The target was a bacterial HTH MarR-type domain-containing protein.

Target sequence: MSELRTLFDLIGVLARKRYQTADRLFATLGLNHTEARLLTLLNAEANAVSQDVLSQKVYVDRSNVGRALDRLARENYLVKRKDPSDKRANLVLITDKGRTTAQEIRRLGDEMATTFFGDLTEDEAGQIVRMLRQSETKGDPIHDENL

Starting minibinder sequence: MSKYLKLLSLFTATNKHDFDEDDPDLKPVKKYIDEALKILKEGDENGEPESVVAKKVKKALIKVVKEGTKSPSKKADEAAFWAHWILEIFFGIN

This is the structural model for those sequences.
């Protein structure tokens, strides 16, 4: 079996396993994938975040983000409020419940990574990450001068 | 094709492979996966710069995420999750 075919098959297995594990995780927390992603992003922020910024960061349609934020607010994972400096802007602030849940999502994600790659060092993992990404285009992968 | 675009193409093609069904709930998602693969194929054939091809692929994958998260289908949600993962790996740092 060629190394290209082996890589193709491995990527498929890892992606399905990652999705199935994440799906099981989020279901035990009462969340869908978009909701879990939003909480993870909000937990990384020290301050309230605009709904527009969240929509851009999750790449999810604004109306779907709005619905997810409304459900998360109803379940007390976050609060929504108007920006006092711009009353047309909605700000989102994670609650203690939301932060605890996002920390659990992160902890279980770290356990999953350890389960898959337990004996890899950070240096070895970094080599693999560099092979999957061009180091010159990190953060902006579109640069002609880096071909 | 650059190593970067070869890997992007491999990940994108693997997503299509799992969803190569004629499911009406998957049709909008499959449309944009097919668009991403066409952009990669035509970009390679036409010698387009890596940055131009990657930018077009990014836009198509964002549409996969948007369409998949609109659908009640679990397979559409999985395609969106996979496309989001590709976006994180190839276009952003998490």
């Amino acid at each position: 079996m060629s190394e290209l075919r082996t890589l193709f098959d491995l990527i498929g297995v890892l992606a399905r396993k990652r999705y199935q594990t994440a799906d099981r995780l989020f279901a035990t927390l009462g969340l869908n994938h978009t909701e879990a992603r939003l909480l993870t992003l909000l937990n990384a922020e020290a301050n309230a975040v605009s709904q527009d910024v969240l929509s851009q960061k999750v790449y999810v349609d604004r109306s779907n983000v709005g619905r997810a934020l409304d459900r998360l607010a109803r379940e007390n994972y976050l609060v929504k409020r108007k920006d006092p400096s711009d009353k047309r802007a909605n700000l989102v602030l994670i609650t203690d419940k939301g932060r605890t849940t996002a920390q659990e999502i992160r902890r279980l994600g770290d356990e999953m990574a350890t389960t898959f790659f337990g004996d890899l060092t950070e240096d070895e993992a970094g080599q693999i990450v560099r092979m999957l990404r061009q180091s010159e285009t990190k953060g902006d992968p579109i640069h002609d001068e880096n071909l | 094709m650059s190593k970067y675009l070869k890997l992007l193409s491999l990940f994108t093609a693997t997503n299509k492979h799992d969803f190569d069904e004629d499911d009406p709930d998957l049709k909008p998602v499959k449309k944009y996966i097919d668009e991403a693969l066409k952009i990669l194929k035509e970009g390679d054939e036409n010698g387009e710069p890596e940055s131009v091809v990657a930018k077009k692929v990014k836009k198509a994958l964002i549409k996969v995420v948007k369409e998949g998260t609109k659908s009640p289908s679990k397979k559409a949600d999985e395609a969106a999750f996979w496309a989001h993962w590709i976006l994180e790996i190839f276009f952003g740092i998490n």

Every structure and outcome described here came from computational prediction, and no binding was measured.

## Trial 1: Leu7Tyr, Glu78Phe and Phe81Tyr

Together, Leu7Tyr, Glu78Phe and Phe81Tyr were predicted to stabilize the complex, and the variant became the parent sequence. The starting design could not be placed reliably on the target. Now Tyr7, in the binder's first helix, lay against target Glu136. In the fourth helix, Phe78 covered target Ala15, Arg16 and Tyr19, while Tyr81 met target Tyr19 and His33 and hydrogen-bonded to target Arg18. Aromatic rings plausibly suited this partly nonpolar surface, although no single mutation could be credited.

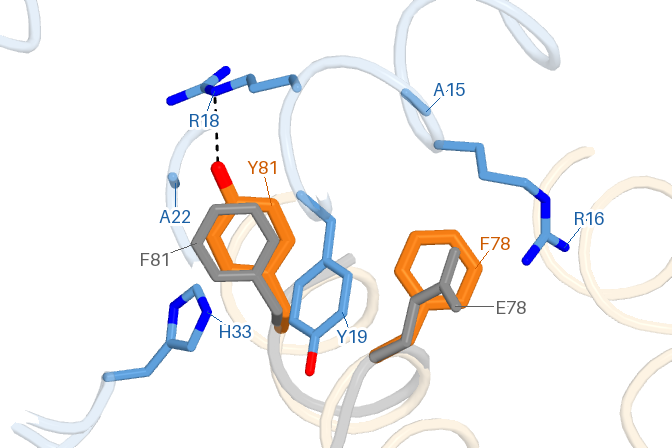
Phe81Tyr and Glu78Phe near target Ala15, Arg16, Arg18, Tyr19 and His33, with old side chains gray, new ones orange and target residues blue. In every panel, a dashed line is a polar contact in that particular model; a bond that most other predictions lack is treated as absent in the text.

## Trial 2: Lys3His, His17Glu and Ile62Phe

The combination of Lys3His, His17Glu and Ile62Phe was computed to be unfavorable and was discarded. In the parent sequence, binder Lys3 had touched target Glu136, His17 had hydrogen-bonded to target Arg16, and Ile62, in the third helix, had rested against target Tyr59. The variant had no dependable binding orientation, so the responsible change could not be identified.

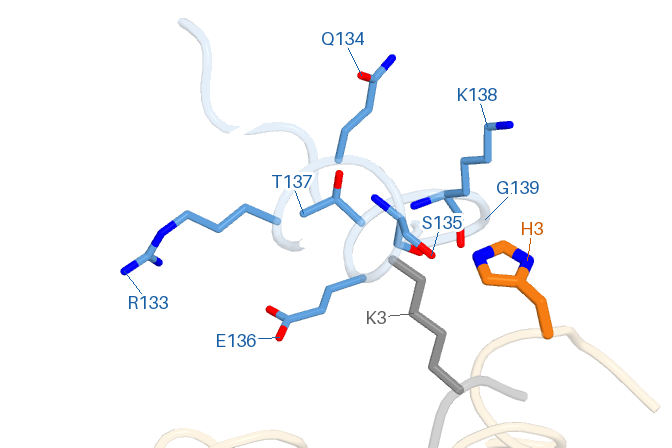
Lys3His near target Ser135, Glu136 and Thr137, with the variant overlaid on the earlier pose.

## Trial 3: Asp18Glu and Glu88Asp

With Asp18Glu and Glu88Asp, the design was expected to be a stronger binder, and both were retained. Binder residue 18 kept its salt bridge to target Arg16, and the longer glutamate also lay along that arginine. Binder residue 88 remained paired with target Arg37. The pose shifted, separating binder Lys70 from target Asp61 but bringing binder Leu10 and Phe11 onto target Leu7 and Ile11, respectively. This added hydrophobic contact may explain the gain.

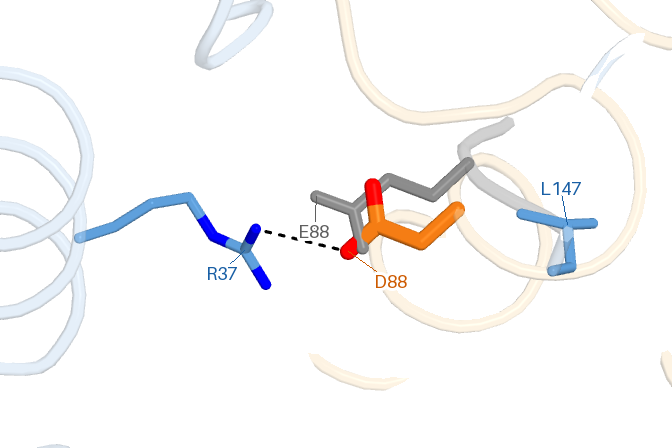
Glu88Asp with target Arg37 and Leu147.

## Trial 4: Glu18Lys and Phe78Trp

Glu18Lys with Phe78Trp was predicted to destabilize the complex, and neither was kept. Binder Trp78 covered the same target residues as phenylalanine, but Lys18 lost the salt bridge to target Arg16 and found no lasting partner. Binder Leu10 also left target Ile11, although other contacts formed. Charge reversal beside an arginine was the likelier, though unproven, cause.

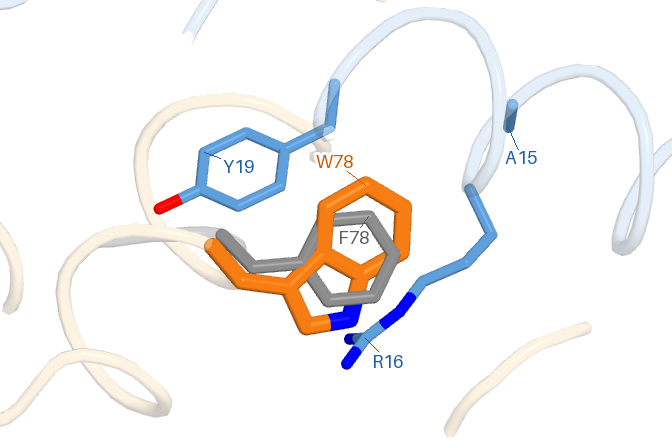
Phe78Trp with target Ala15, Arg16 and Tyr19.

## Trial 5: Leu10Ile and Ile62Leu

Leu10Ile and Ile62Leu were computed to be strongly unfavorable as a pair and were dropped. Binder Leu10 had nestled among target Leu7, Phe8 and Ile11, and Ile62 had met target Tyr59. The variant could no longer be positioned with confidence. Since both mutations only moved a side-chain branch, at least one site appeared sensitive to shape.

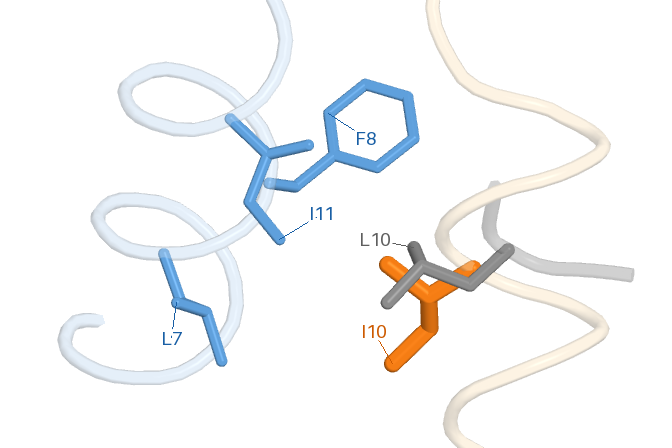
Leu10Ile with target Leu7, Phe8 and Ile11.

## Trial 6: Asn15Ser and Lys70Glu

The variant carrying Asn15Ser and Lys70Glu was expected to be a weaker binder, so the parent sequence stood. Binder Asn15 had only grazed target Gly12 and Ala15, and serine made no persistent contact. Binder Lys70 had brushed target Asp61 and Asn64, whereas glutamate placed a negative charge beside Asp61. Repulsion there may have contributed, as may the lost hydrogen bond between binder His84 and target Arg37.

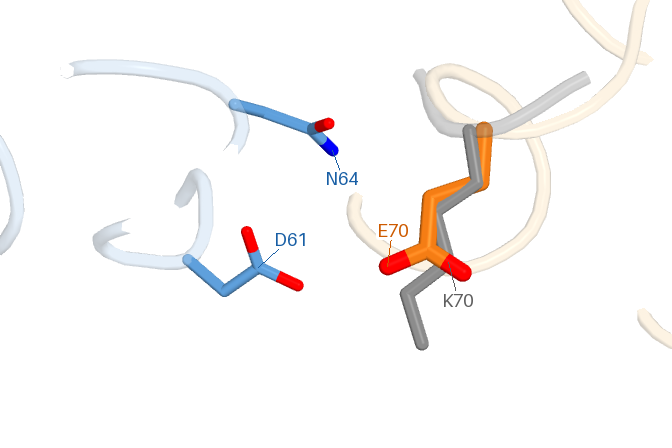
Lys70Glu with target Asp61 and Asn64.

## Trial 7: Phe11Arg

Phe11Arg was predicted to destabilize the complex and was not adopted. The binder's phenylalanine had lain against target Ile11, but arginine only skimmed target Phe8. The pose moved, drawing binder Leu10 away from target Leu7 and Ile11, and binder Thr14 away from Ile11. A charged side chain seemed poorly suited to this hydrophobic patch.

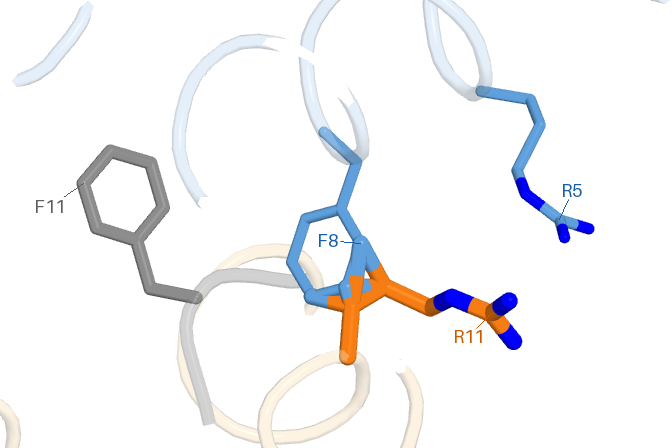
Phe11Arg near target Arg5 and Phe8, with the old binder overlaid on the new pose.

## Trial 8: Leu87Glu

Leu87Glu was expected to give a much weaker binder and was set aside. Leu87, in the binder's fourth helix, had leaned on target Tyr59, and with glutamate no credible docking arrangement remained. Burying a carboxylate against the aromatic ring would probably be costly.

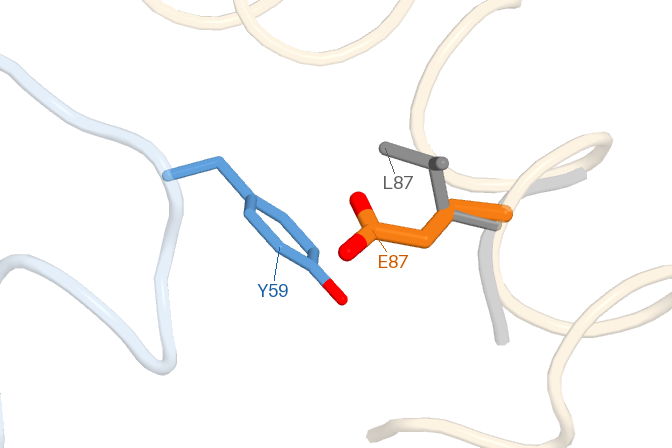
Leu87Glu beside target Tyr59, with the variant overlaid on the earlier pose.

## Trial 9: Asp77Glu

Asp77Glu was computed to be favorable and entered the parent sequence. The binder's aspartate had touched and hydrogen-bonded to target Tyr19. Glutamate preserved those interactions and made similar ones with target His33, presumably through its extra reach, while remaining near the like-charged target Asp23. Elsewhere, binder Trp85 gained contact with target Ile11, and binder Tyr4 left target Ser135.

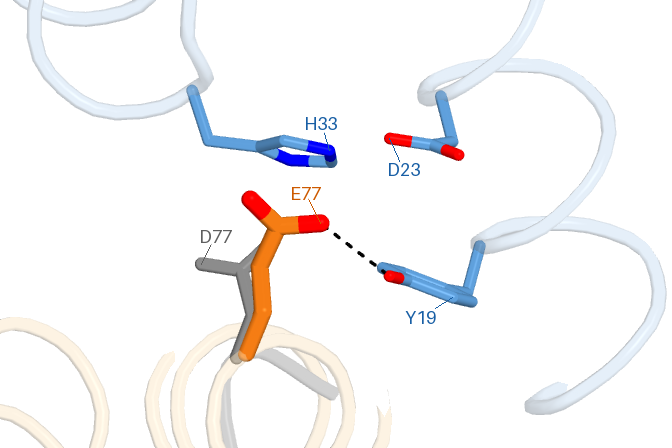
Asp77Glu with target Tyr19, Asp23 and His33.

## Trial 10: Val65Leu

The prediction for Val65Leu was a less stable complex, and valine was kept. Both side chains reached target Tyr59 from the binder's third helix. With leucine, however, binder His84 and Leu87 lost that tyrosine, and His84 also lost target Val58, despite new contacts from binder Glu50 and Ile93. Leucine's shape may have disturbed the cluster around Tyr59.

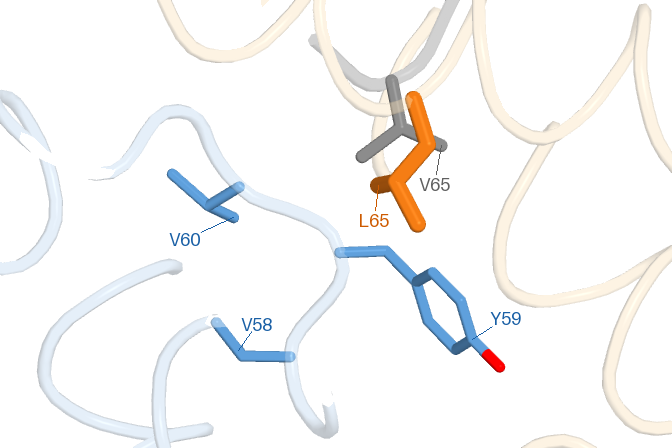
Val65Leu with target Val58, Tyr59 and Val60.

## Trial 11: Trp82Phe

Trp82Phe was predicted to stabilize the complex and was carried forward. The binder's tryptophan had made only glancing contact with target Ala15, whereas phenylalanine settled against both Ala15 and target Ile11. Binder Trp85 gave up Ile11, and binder His17 gained target Phe8. The smaller ring apparently fitted this nonpolar surface more closely.

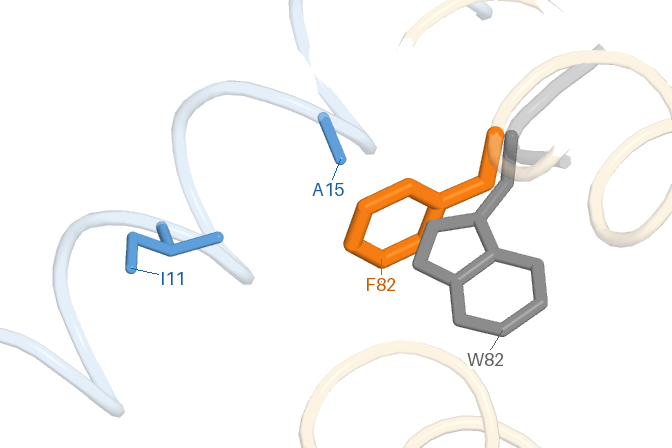
Trp82Phe with target Ile11 and Ala15.

## Trial 12: Tyr81Leu and Phe90Tyr

Tyr81Leu combined with Phe90Tyr was computed to be highly unfavorable, leaving the parent sequence unchanged. Binder Tyr81 had spanned target Arg18, Tyr19, Ala22 and His33, while Phe90 lay only marginally against target Leu132. The variant's placement became uncertain. Removing the broad ring at position 81 was the more obvious explanation, but the added hydroxyl at 90 could not be excluded.

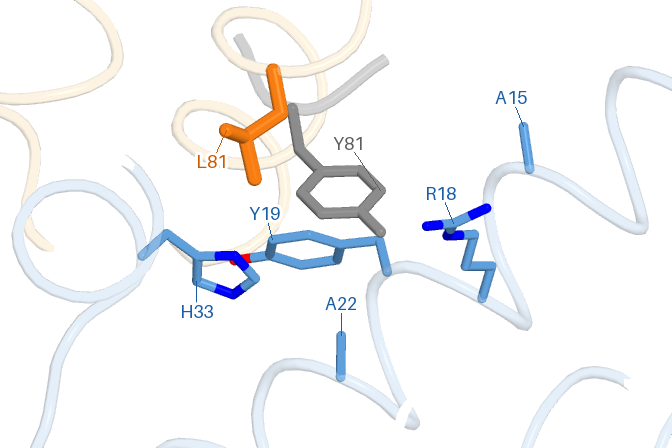
Tyr81Leu with target Arg18, Tyr19, Ala22 and His33.

## Trial 13: Val65Ile

Val65Ile left the predicted stability essentially unchanged and was not retained. The binder's isoleucine maintained contact with target Tyr59, while binder Glu50 came near the like-charged target Glu136. Isoleucine shares valine's branching at the beta carbon, which may explain why it was tolerated where leucine was not.

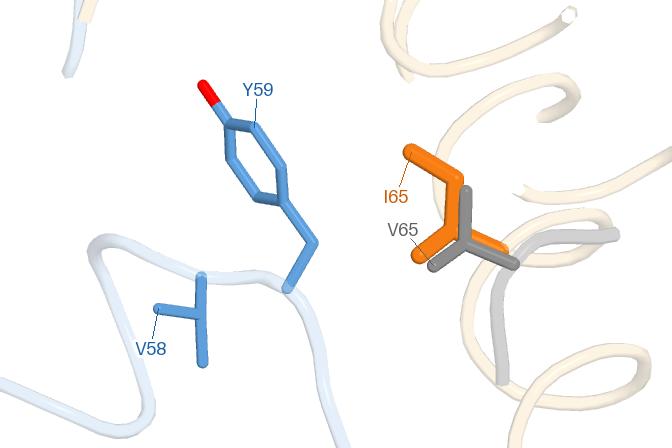
Val65Ile with target Val58 and Tyr59.

## Trial 14: Lys6Gly

Lys6Gly was computed to be neutral, and lysine stayed. Neither residue engaged the target consistently from this position in the binder's first helix. A hydrogen bond between binder Tyr81 and target Arg18 reappeared without evident benefit.

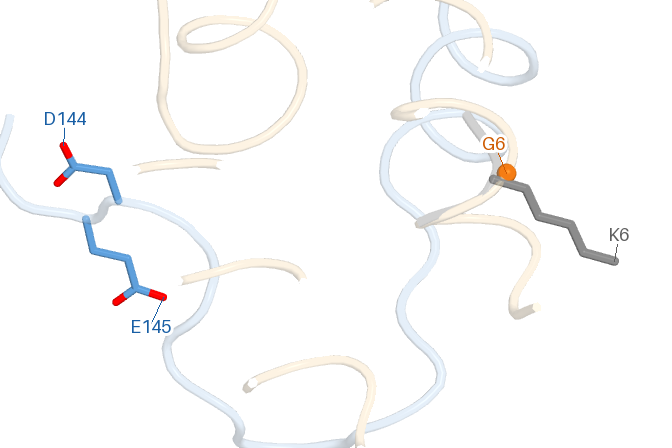
Lys6Gly with target Asp144 and Glu145.

## Trial 15: Thr14Ala

Thr14Ala was expected to yield a stronger binder and was incorporated into the parent sequence. Both binder residues sat against target Phe8 and Ile11, so the contacts did not explain the gain. Alanine may have helped by removing a hydroxyl from a hydrophobic patch or by favoring the helix.

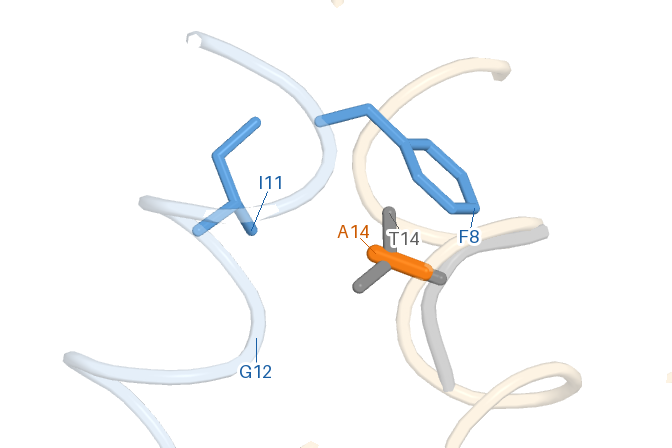
Thr14Ala with target Phe8, Ile11 and Gly12.

## Trial 16: Glu50Gln, Phe78Trp and Ile93Leu

Glu50Gln, Phe78Trp and Ile93Leu were jointly predicted to destabilize the complex severely and were rejected. Binder Glu50 had hydrogen-bonded to target Ser135 and the backbone of target Glu136, but glutamine held no stable contact. Binder loop residue 93 exchanged a backbone hydrogen bond with target Arg133 for slight contact with target Lys57, and binder Ser2 left Glu136. Binder Trp78 again kept phenylalanine's partners. Loosening of the target's C-terminal segment offered a plausible explanation, without implicating any one mutation.

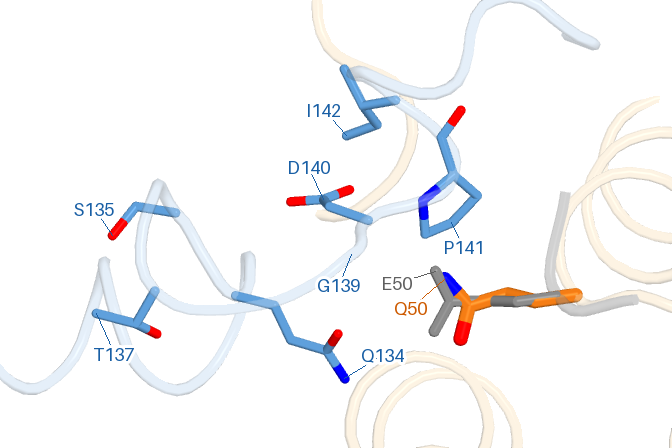
Glu50Gln with target Gln134, Ser135, Thr137 and Asp140.

## The final design

The best design was the parent sequence established in trial 15, carrying Leu7Tyr, Thr14Ala, Asp18Glu, Asp77Glu, Glu78Phe, Phe81Tyr, Trp82Phe and Glu88Asp. It had a confidently modelled interface and was expected to be a far stronger binder than the starting design.

Final sequence: MSKYLKYLSLFTAANKHEFDEDDPDLKPVKKYIDEALKILKEGDENGEPESVVAKKVKKALIKVVKEGTKSPSKKAEFAAYFAHWILDIFFGIN

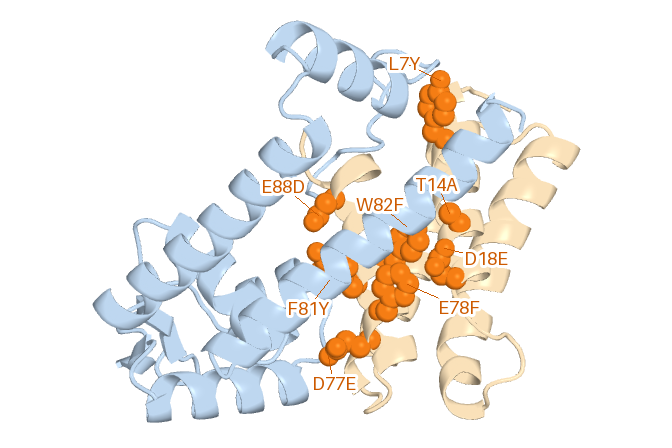
The whole final complex, with the target pale blue, the binder pale orange and side chains that differ from the start as orange spheres.

## What the target wants from a binder

The predictions favored nonpolar coverage of the target's first helix: binder Leu10, Phe11, Ala14 and Phe82 around target Leu7, Phe8 and Ile11, and aromatic rings at binder 78 and 81 over target Ala15, Tyr19 and their neighbors. Larger was not always better, since alanine at 14 and phenylalanine at 82 each improved on a bulkier residue. Around target Tyr59, the models favored binder Ile62, Leu87 and a beta-branched residue at 65.

Among polar positions, the preferred design placed binder Glu18 against target Arg16, Glu77 beside target Tyr19 and His33, and Lys70 opposite target Asp61. Binder Glu50 and the backbone at 88, 89 and 93 held the target's C-terminal segment. The evidence for positions 10, 18, 50, 62, 70, 78, 81, 88 and 93 came only from combined mutations.

The predictions most clearly disfavored arginine at binder position 11, glutamate at 87 and leucine at 65. Less certainly, they argued against charge reversal at 18 or 70, tryptophan at 78 and removal of the ring at 81.